Mutating a nanobody against a Neisseria phage-associated protein

The site posed a problem of mixed chemistry. Its strands presented aromatic and aliphatic side chains among lysines, glutamines and exposed backbone, so a binder had to cover greasy surface without leaving buried polar groups unpaired. The target was a phage-associated protein from Neisseria, possibly a single domain of it, and the binder was a nanobody.

Target sequence: MKMIARVTGMKRSKGITEKGQSYDSTKLFIEIQFPESQDMCGFATQEFTYGTYENYEKLLASGVKMPFKAEIDFDFVTTGKVVKQIVTNVVPVFEKPKNS

Starting nanobody: QVQLQESGGGLVQAGGSLRLSCTASGRTFSIEIVGWFRQAPGKDREFVAAISRFIGLTDNAGSVKGRFTISRDNAKNTVYLQMNSLKPEDTAVYYCAAVKFNPDSDTYEFNYWGQGTQVTVSS

Modelled complex:
């Protein structure tokens, strides 16, 4: 599923936990609009996995600066009783240069 | 306190359709992901479909892809399961389940469960 959203930050990490589990990821922090209801409005920032450690540098190399808008492809997979939400693609939306 | 209430179950002939509803009440602002599970007699509870309330992301079990559609109405705090082309194998108790909003994690377990609604598909 694809939507335009604002990415407010990202981090990368790669290593082994204290329990010996390997990790290798880039995490994106994306503003998600709350469903408007009697009890909710506005946005919350939510964390999503975006591939491996290398995707951090690839995204920086594209010229983005935080925060930025992008066309983002979301997916999630449900296995048994567990759900994982991920980002599969990020296409930054660059505004027209202001030095005109 | 979140409570989930299923409705729309019943008896239907094979090839028929039903729409299940799951309505959340209480502190519903904390519910991000809603799913449907089913349990046939003598079998384990199995995943059917899930939806993210906030972004509308969906996932369906392979056995129901193309026949079942999950959807939401956030103004009513309700999630629907449209079940088409029903087969006798779809006979089960259908449970609504939910996951609490967690801005610090991309992995969730279903923590809230409804009481279930019976779906019976006759030949």

All structures, and all gains, losses and ties in binding, were computed rather than measured. Numbering is sequential along each chain, not by an antibody scheme. Each design was built on and compared with the best so far, called the template.

When F54W and D106N were introduced together, predicted binding held steady. In CDR2, Trp54 kept the target's Phe34 and Pro35 and traded Met40 for Gln46. In CDR3, Asn106 lost the aspartate's salt bridge to target Lys27 and hydrogen bonds to Thr49 and Gln85. A gain may have masked a loss, and neither mutation was kept.

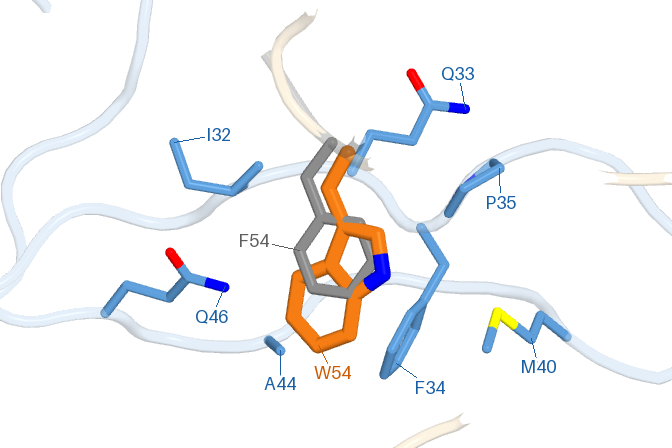
F54W beside target Phe34, Pro35, Met40 and Gln46, with the old side chain gray, the new one orange and target residues blue. Throughout, dashed lines are the polar contacts of just the one model drawn; a bond that most other predictions lack is treated as absent in the text.

Given F29L and D106E, the model expected essentially unaltered binding. Leu29 in CDR1 rested on target Met40 as phenylalanine had. Glu106 preserved the charge but held no steady contact, so the aspartate's polar network appeared to matter less than its chemistry suggested. The template stayed.

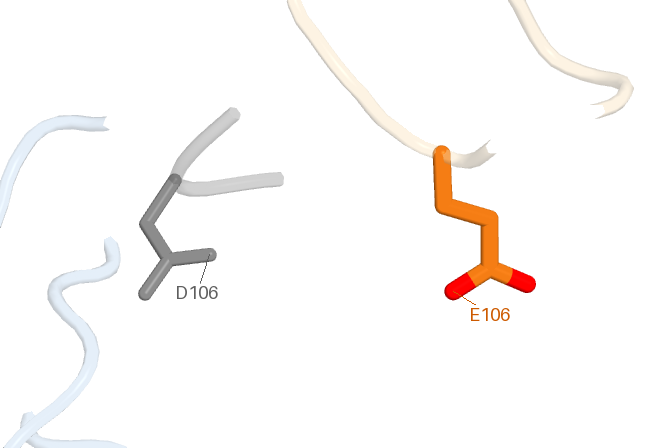
D106E, with the old binder laid onto the new pose and no target residue near enough to draw.

Our model suggested that F29V alone did not affect recognition of the target. Valine still reached target Met40, implying that a small hydrophobic group sufficed there. It was not adopted.

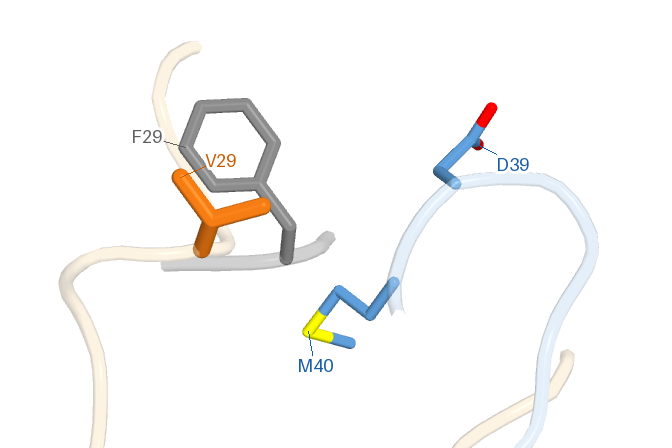
F29V beside target Asp39 and Met40.

With L57V introduced in CDR2, predicted binding improved. Valine retained leucine's contacts with target Phe74, Asp75 and Phe76 and added Met1. The shorter side chain may have let the loop settle more closely, even as binder Asp106 lost its salt bridge. This became the template.

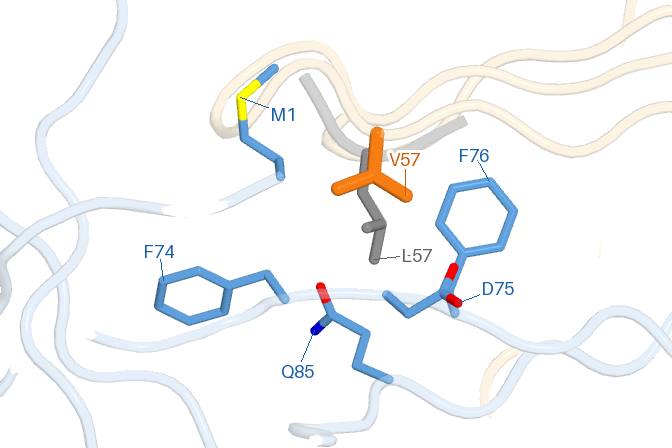
L57V among target Met1, Phe74, Asp75 and Phe76.

Given I33M and T107S, the model expected diminished binding. Met33 in CDR1 added target Val83 to isoleucine's contacts with Phe76 and Gln85, while residue 107 only grazed the target before and after. Binder Val99 lost Val83 and Glu109 lost Val82, but other contacts formed, leaving no clear cause. Both mutations were dropped.

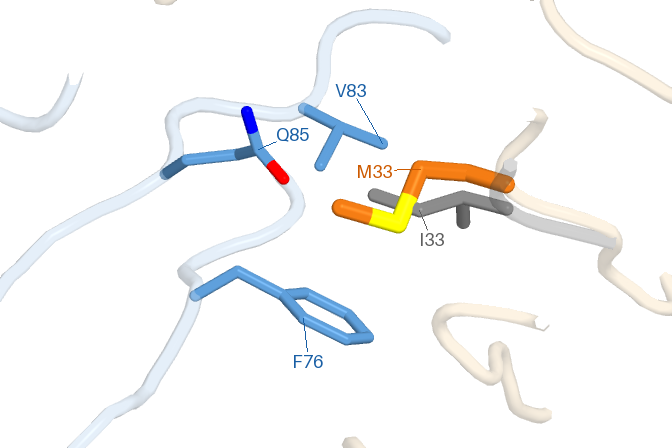
I33M near target Phe76, Val83 and Gln85.

Our model suggested that D59F severely hindered recognition. Asp59 in CDR2 had lain against target Phe76, but with phenylalanine the nanobody could not be placed reliably. A bulky ring may not have suited a position that, in the starting design, hydrogen-bonded to the backbone of target Thr78.

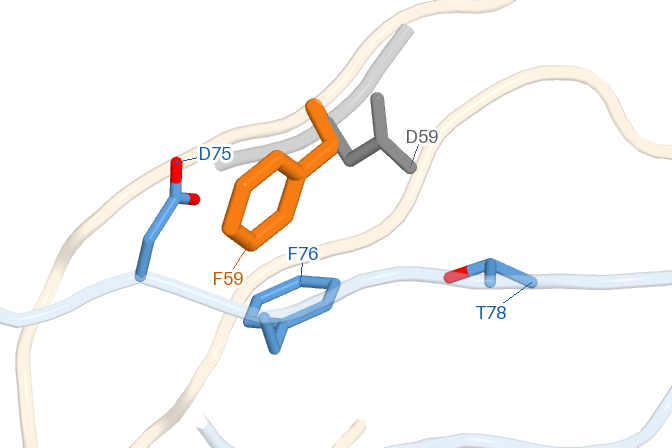
D59F laid onto the earlier design's pose, near target Asp75, Phe76 and Thr78.

When E32L and S52N were introduced, predicted binding strengthened. In CDR1, Leu32 gave up glutamate's hydrogen bond to target Gln46 and leaned on Gln85. In CDR2, Asn52 kept serine's contact with target Phe76, and its longer amide side chain hydrogen-bonded to Gln85. Binder Asp59 also regained the Thr78 backbone. The credit could not be divided, and both mutations entered the template.

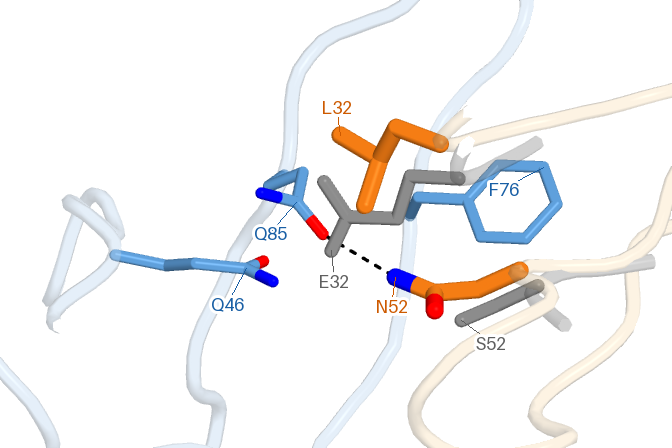
S52N and E32L with target Gln46, Phe76 and Gln85.

Given I55V, the model expected weaker binding. Ile55 in CDR2 had sat among target Ile32, Phe48 and Phe74. Valine, a carbon shorter, no longer reached Phe48 and probably underfilled this hydrophobic pocket. Isoleucine stayed.

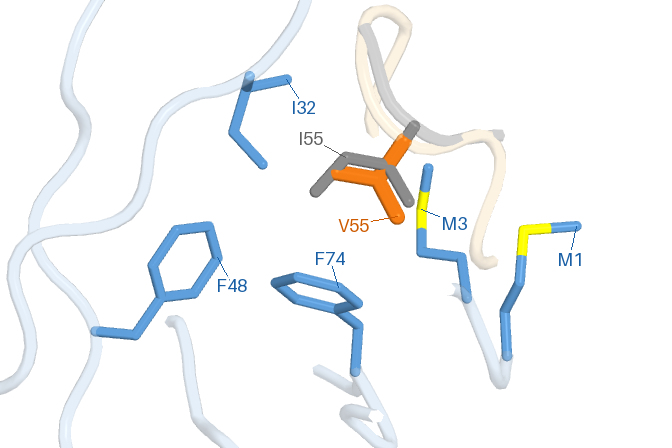
I55V among target Ile32, Phe48 and Phe74.

Our model suggested that D59Y hindered recognition. Tyrosine lay against target Phe76 and Thr78 but lost aspartate's hydrogen bonds to the Thr78 backbone and side chain. As with phenylalanine, a ring seemed a poor substitute for a compact acceptor, and it was discarded.

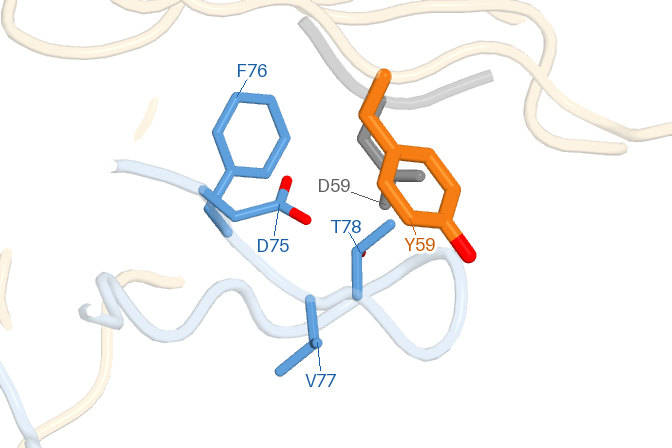
D59Y beside target Phe76, Val77 and Thr78.

When V57L was introduced, restoring the original residue, predicted binding declined. Leucine exchanged target Met1 for Phe74, while binder Ile55 lost Phe48 and Ile33 lost Phe76. The longer side chain apparently disturbed its neighbors' packing, so valine remained.

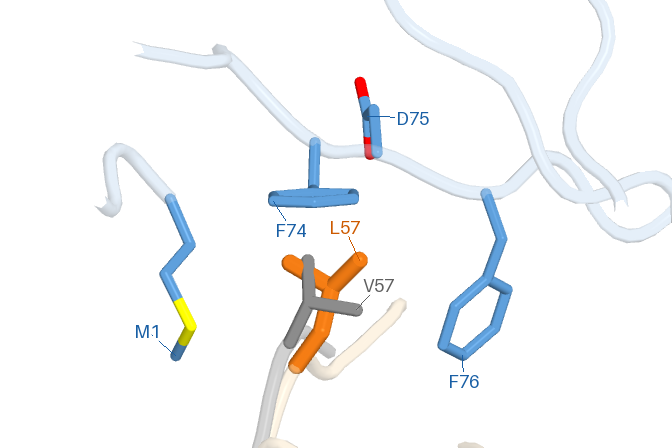
V57L among target Met1, Phe74, Asp75 and Phe76.

Given I55F, the model expected greatly diminished binding, and the mutation was rejected. The ring kept target Ile32, Phe48 and Phe74 and added Met3, while binder Phe37 lost Lys81. The contacts hardly explained so large a fall, though the pocket may have been too tight for a rigid ring.

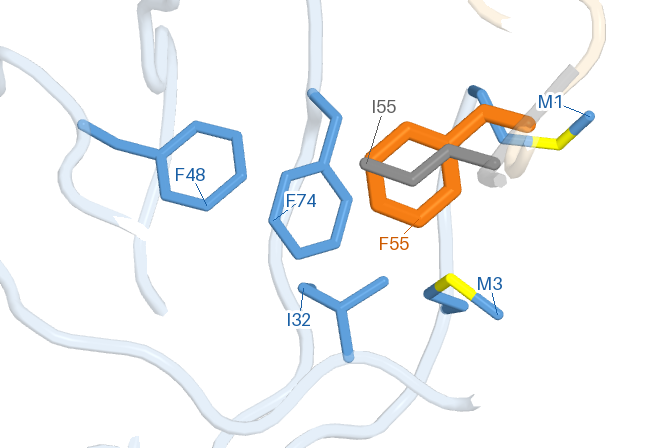
I55F among target Met3, Ile32, Phe48 and Phe74.

Our model suggested that F110W in CDR3 impaired recognition. Tryptophan preserved phenylalanine's packing on target Lys81 and Val83 and its backbone bond to Lys81, adding Gly80 and a hydrogen bond to Thr78. However, binder Asp59 lost the Thr78 backbone and Phe37 lost Lys81. The larger ring may have displaced these neighbors, and it was not kept.

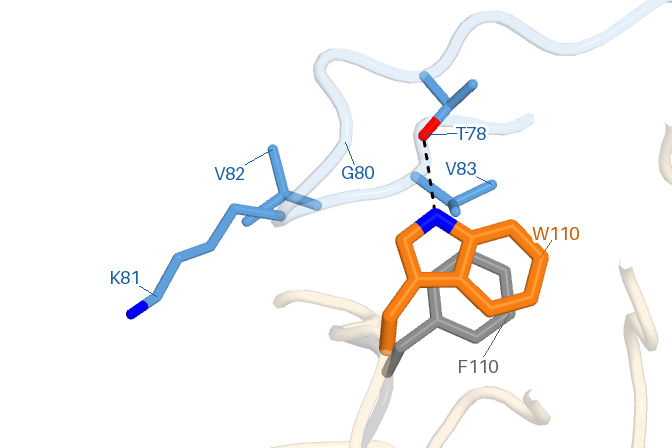
F110W near target Thr78, Gly80, Lys81 and Val83.

When F54W was introduced alone, predicted binding improved. Phenylalanine had covered target Ile32, Phe34 and Pro35, and the broader indole extended to Gln33 and Ala44, probably burying more surface. The earlier tie could have reflected either D106N or the older template. Trp54 was carried forward.

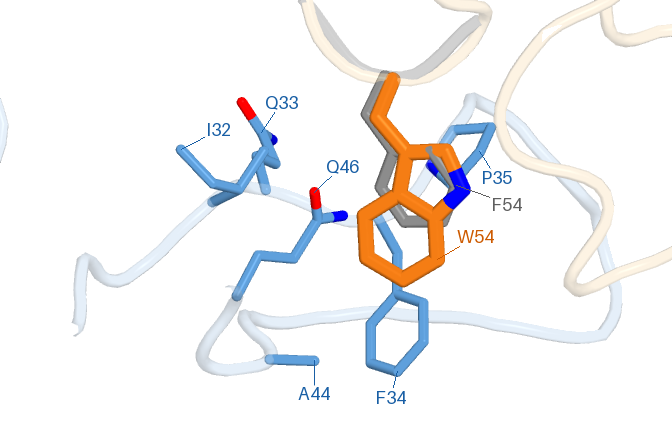
F54W against target Ile32, Gln33, Phe34, Pro35 and Ala44.

Given N111A in CDR3, the model expected much the same binding. Neither side chain had a lasting contact with the target, consistent with a position outside the interface. The template was unchanged.

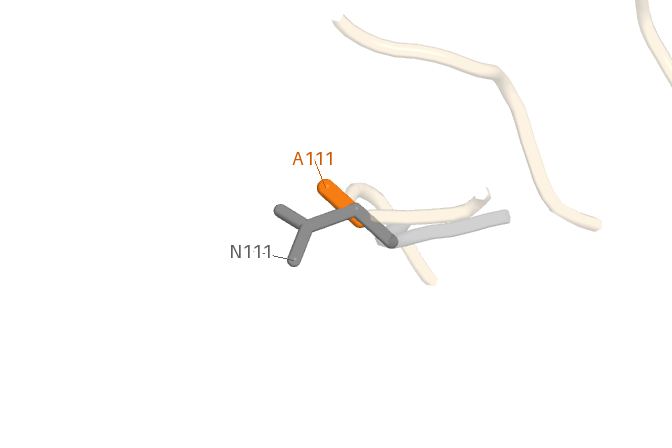
N111A, with no target residue near enough to draw.

Our model suggested that W54Y weakened recognition. Tyrosine retreated to the footprint phenylalanine had occupied, losing target Gln33 and Ala44. Its hydroxyl apparently could not replace the indole's breadth, so tryptophan stayed.

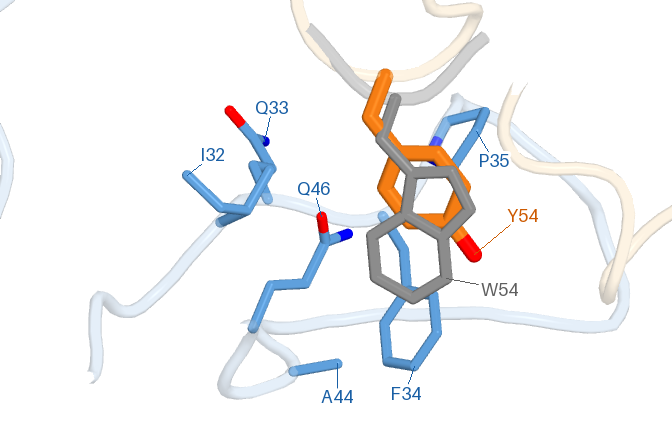
W54Y against target Ile32, Gln33, Phe34, Pro35 and Ala44.

When N52T and G56S were introduced in CDR2, predicted binding fell sharply, and no dependable pose emerged. Asn52 had touched target Phe76 and bonded to Gln85, whereas Gly56 had only brushed Met1. Threonine may have been too short for that bond, or serine may have strained a loop needing glycine. Both were discarded.

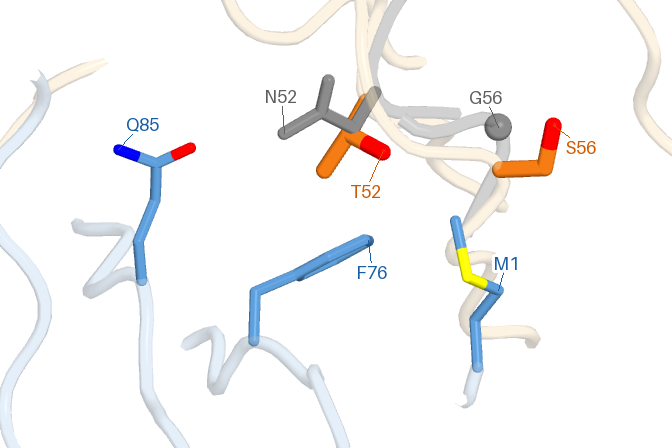
N52T and G56S with target Met1, Phe76 and Gln85.

Given N102R in CDR3, the model expected improved binding. Neither asparagine nor arginine touched the target steadily, so direct contacts offered no explanation. Binder Phe101 gained target Gln46, and Asp106 settled against Lys27 and Glu47, although residues 107 and 109 left Val82. The loop may have shifted favorably, and Arg102 joined the template.

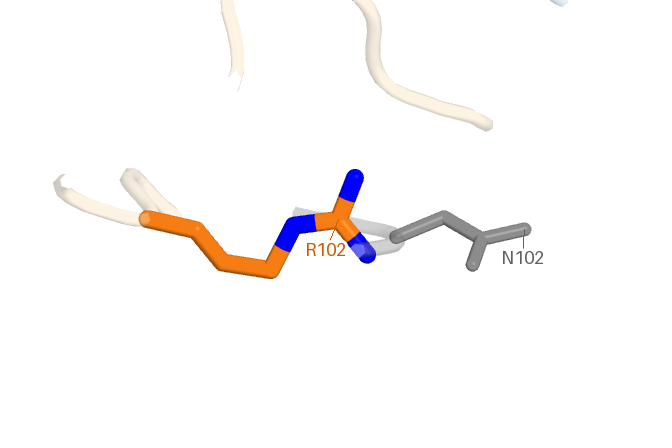
N102R, with the old binder laid onto the new pose and no target residue near enough to draw.

Our model suggested that N52V greatly hindered recognition. Valine still touched target Phe76 but could not hydrogen-bond to Gln85, while binder Ile33 lost Phe76 and Asp59 lost the Thr78 backbone. This single mutation pointed to the amide as an anchor for the surrounding contacts, and asparagine remained.

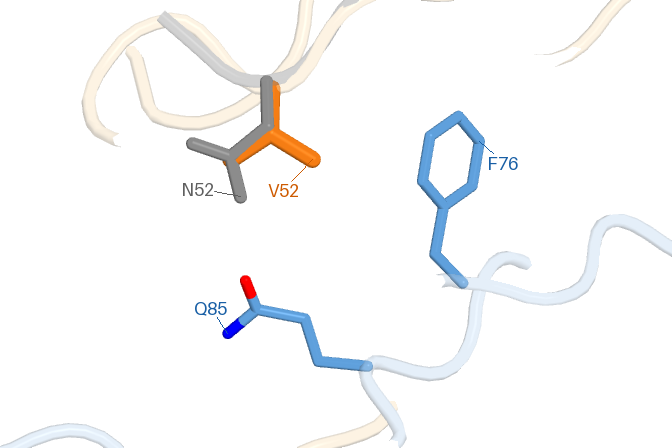
N52V beside target Phe76 and Gln85.

When F110P was introduced, predicted binding declined steeply. Proline still touched target Lys81 but lost both the backbone hydrogen bond to it and the packing on Val83. With no backbone NH and no aromatic ring, it was probably unfit for either role and was rejected.

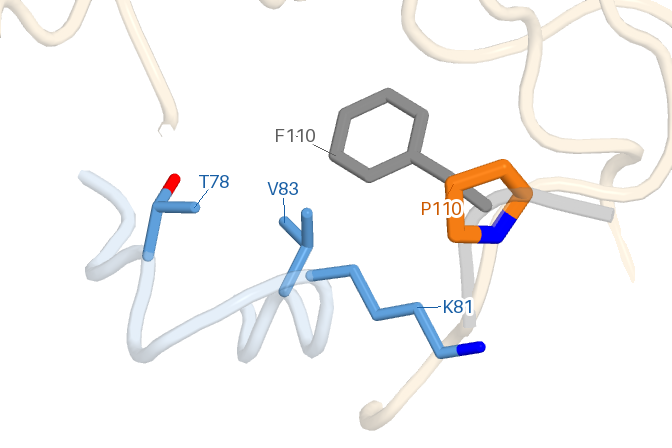
F110P near target Thr78, Lys81 and Val83.

The best design overall carried E32L, S52N, F54W, L57V and N102R. It was predicted to bind far better than the starting nanobody, with a confidently modelled interface.

Final nanobody: QVQLQESGGGLVQAGGSLRLSCTASGRTFSILIVGWFRQAPGKDREFVAAINRWIGVTDNAGSVKGRFTISRDNAKNTVYLQMNSLKPEDTAVYYCAAVKFRPDSDTYEFNYWGQGTQVTVSS

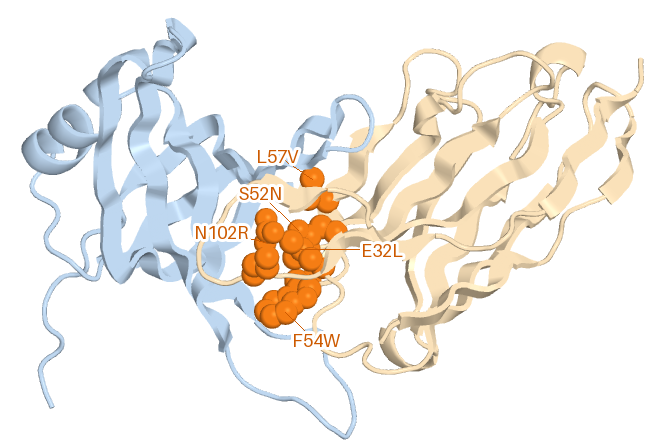
The final complex, with the target pale blue, the binder pale orange and side chains that differ from the start as orange spheres.

The predictions favored a closely fitted CDR2: broad tryptophan at 54 over target Ile32, Phe34, Pro35 and Ala44, isoleucine at 55 in the pocket lined by Ile32, Phe48 and Phe74, and compact valine at 57 beside Met1 and Phe76. Around target Phe76 they favored small polar side chains, with binder Asn52 bonding to Gln85 and Asp59 to Thr78.

In CDR3, the modelled interface rested on backbone pairing of Asp106, Tyr108 and Phe110 with target Gln85, Val83 and Lys81, respectively. Phenylalanine was preferred at 110, and arginine at 102 for reasons that seemed indirect. Binder positions 29 and 111 tolerated smaller side chains. The predictions argued against aromatic rings at 55 and 59, valine at 52 or 55, leucine at 57, smaller rings at 54, and tryptophan or proline at 110. Added bulk was favored only where the target appeared to have room for it without disturbing neighboring contacts.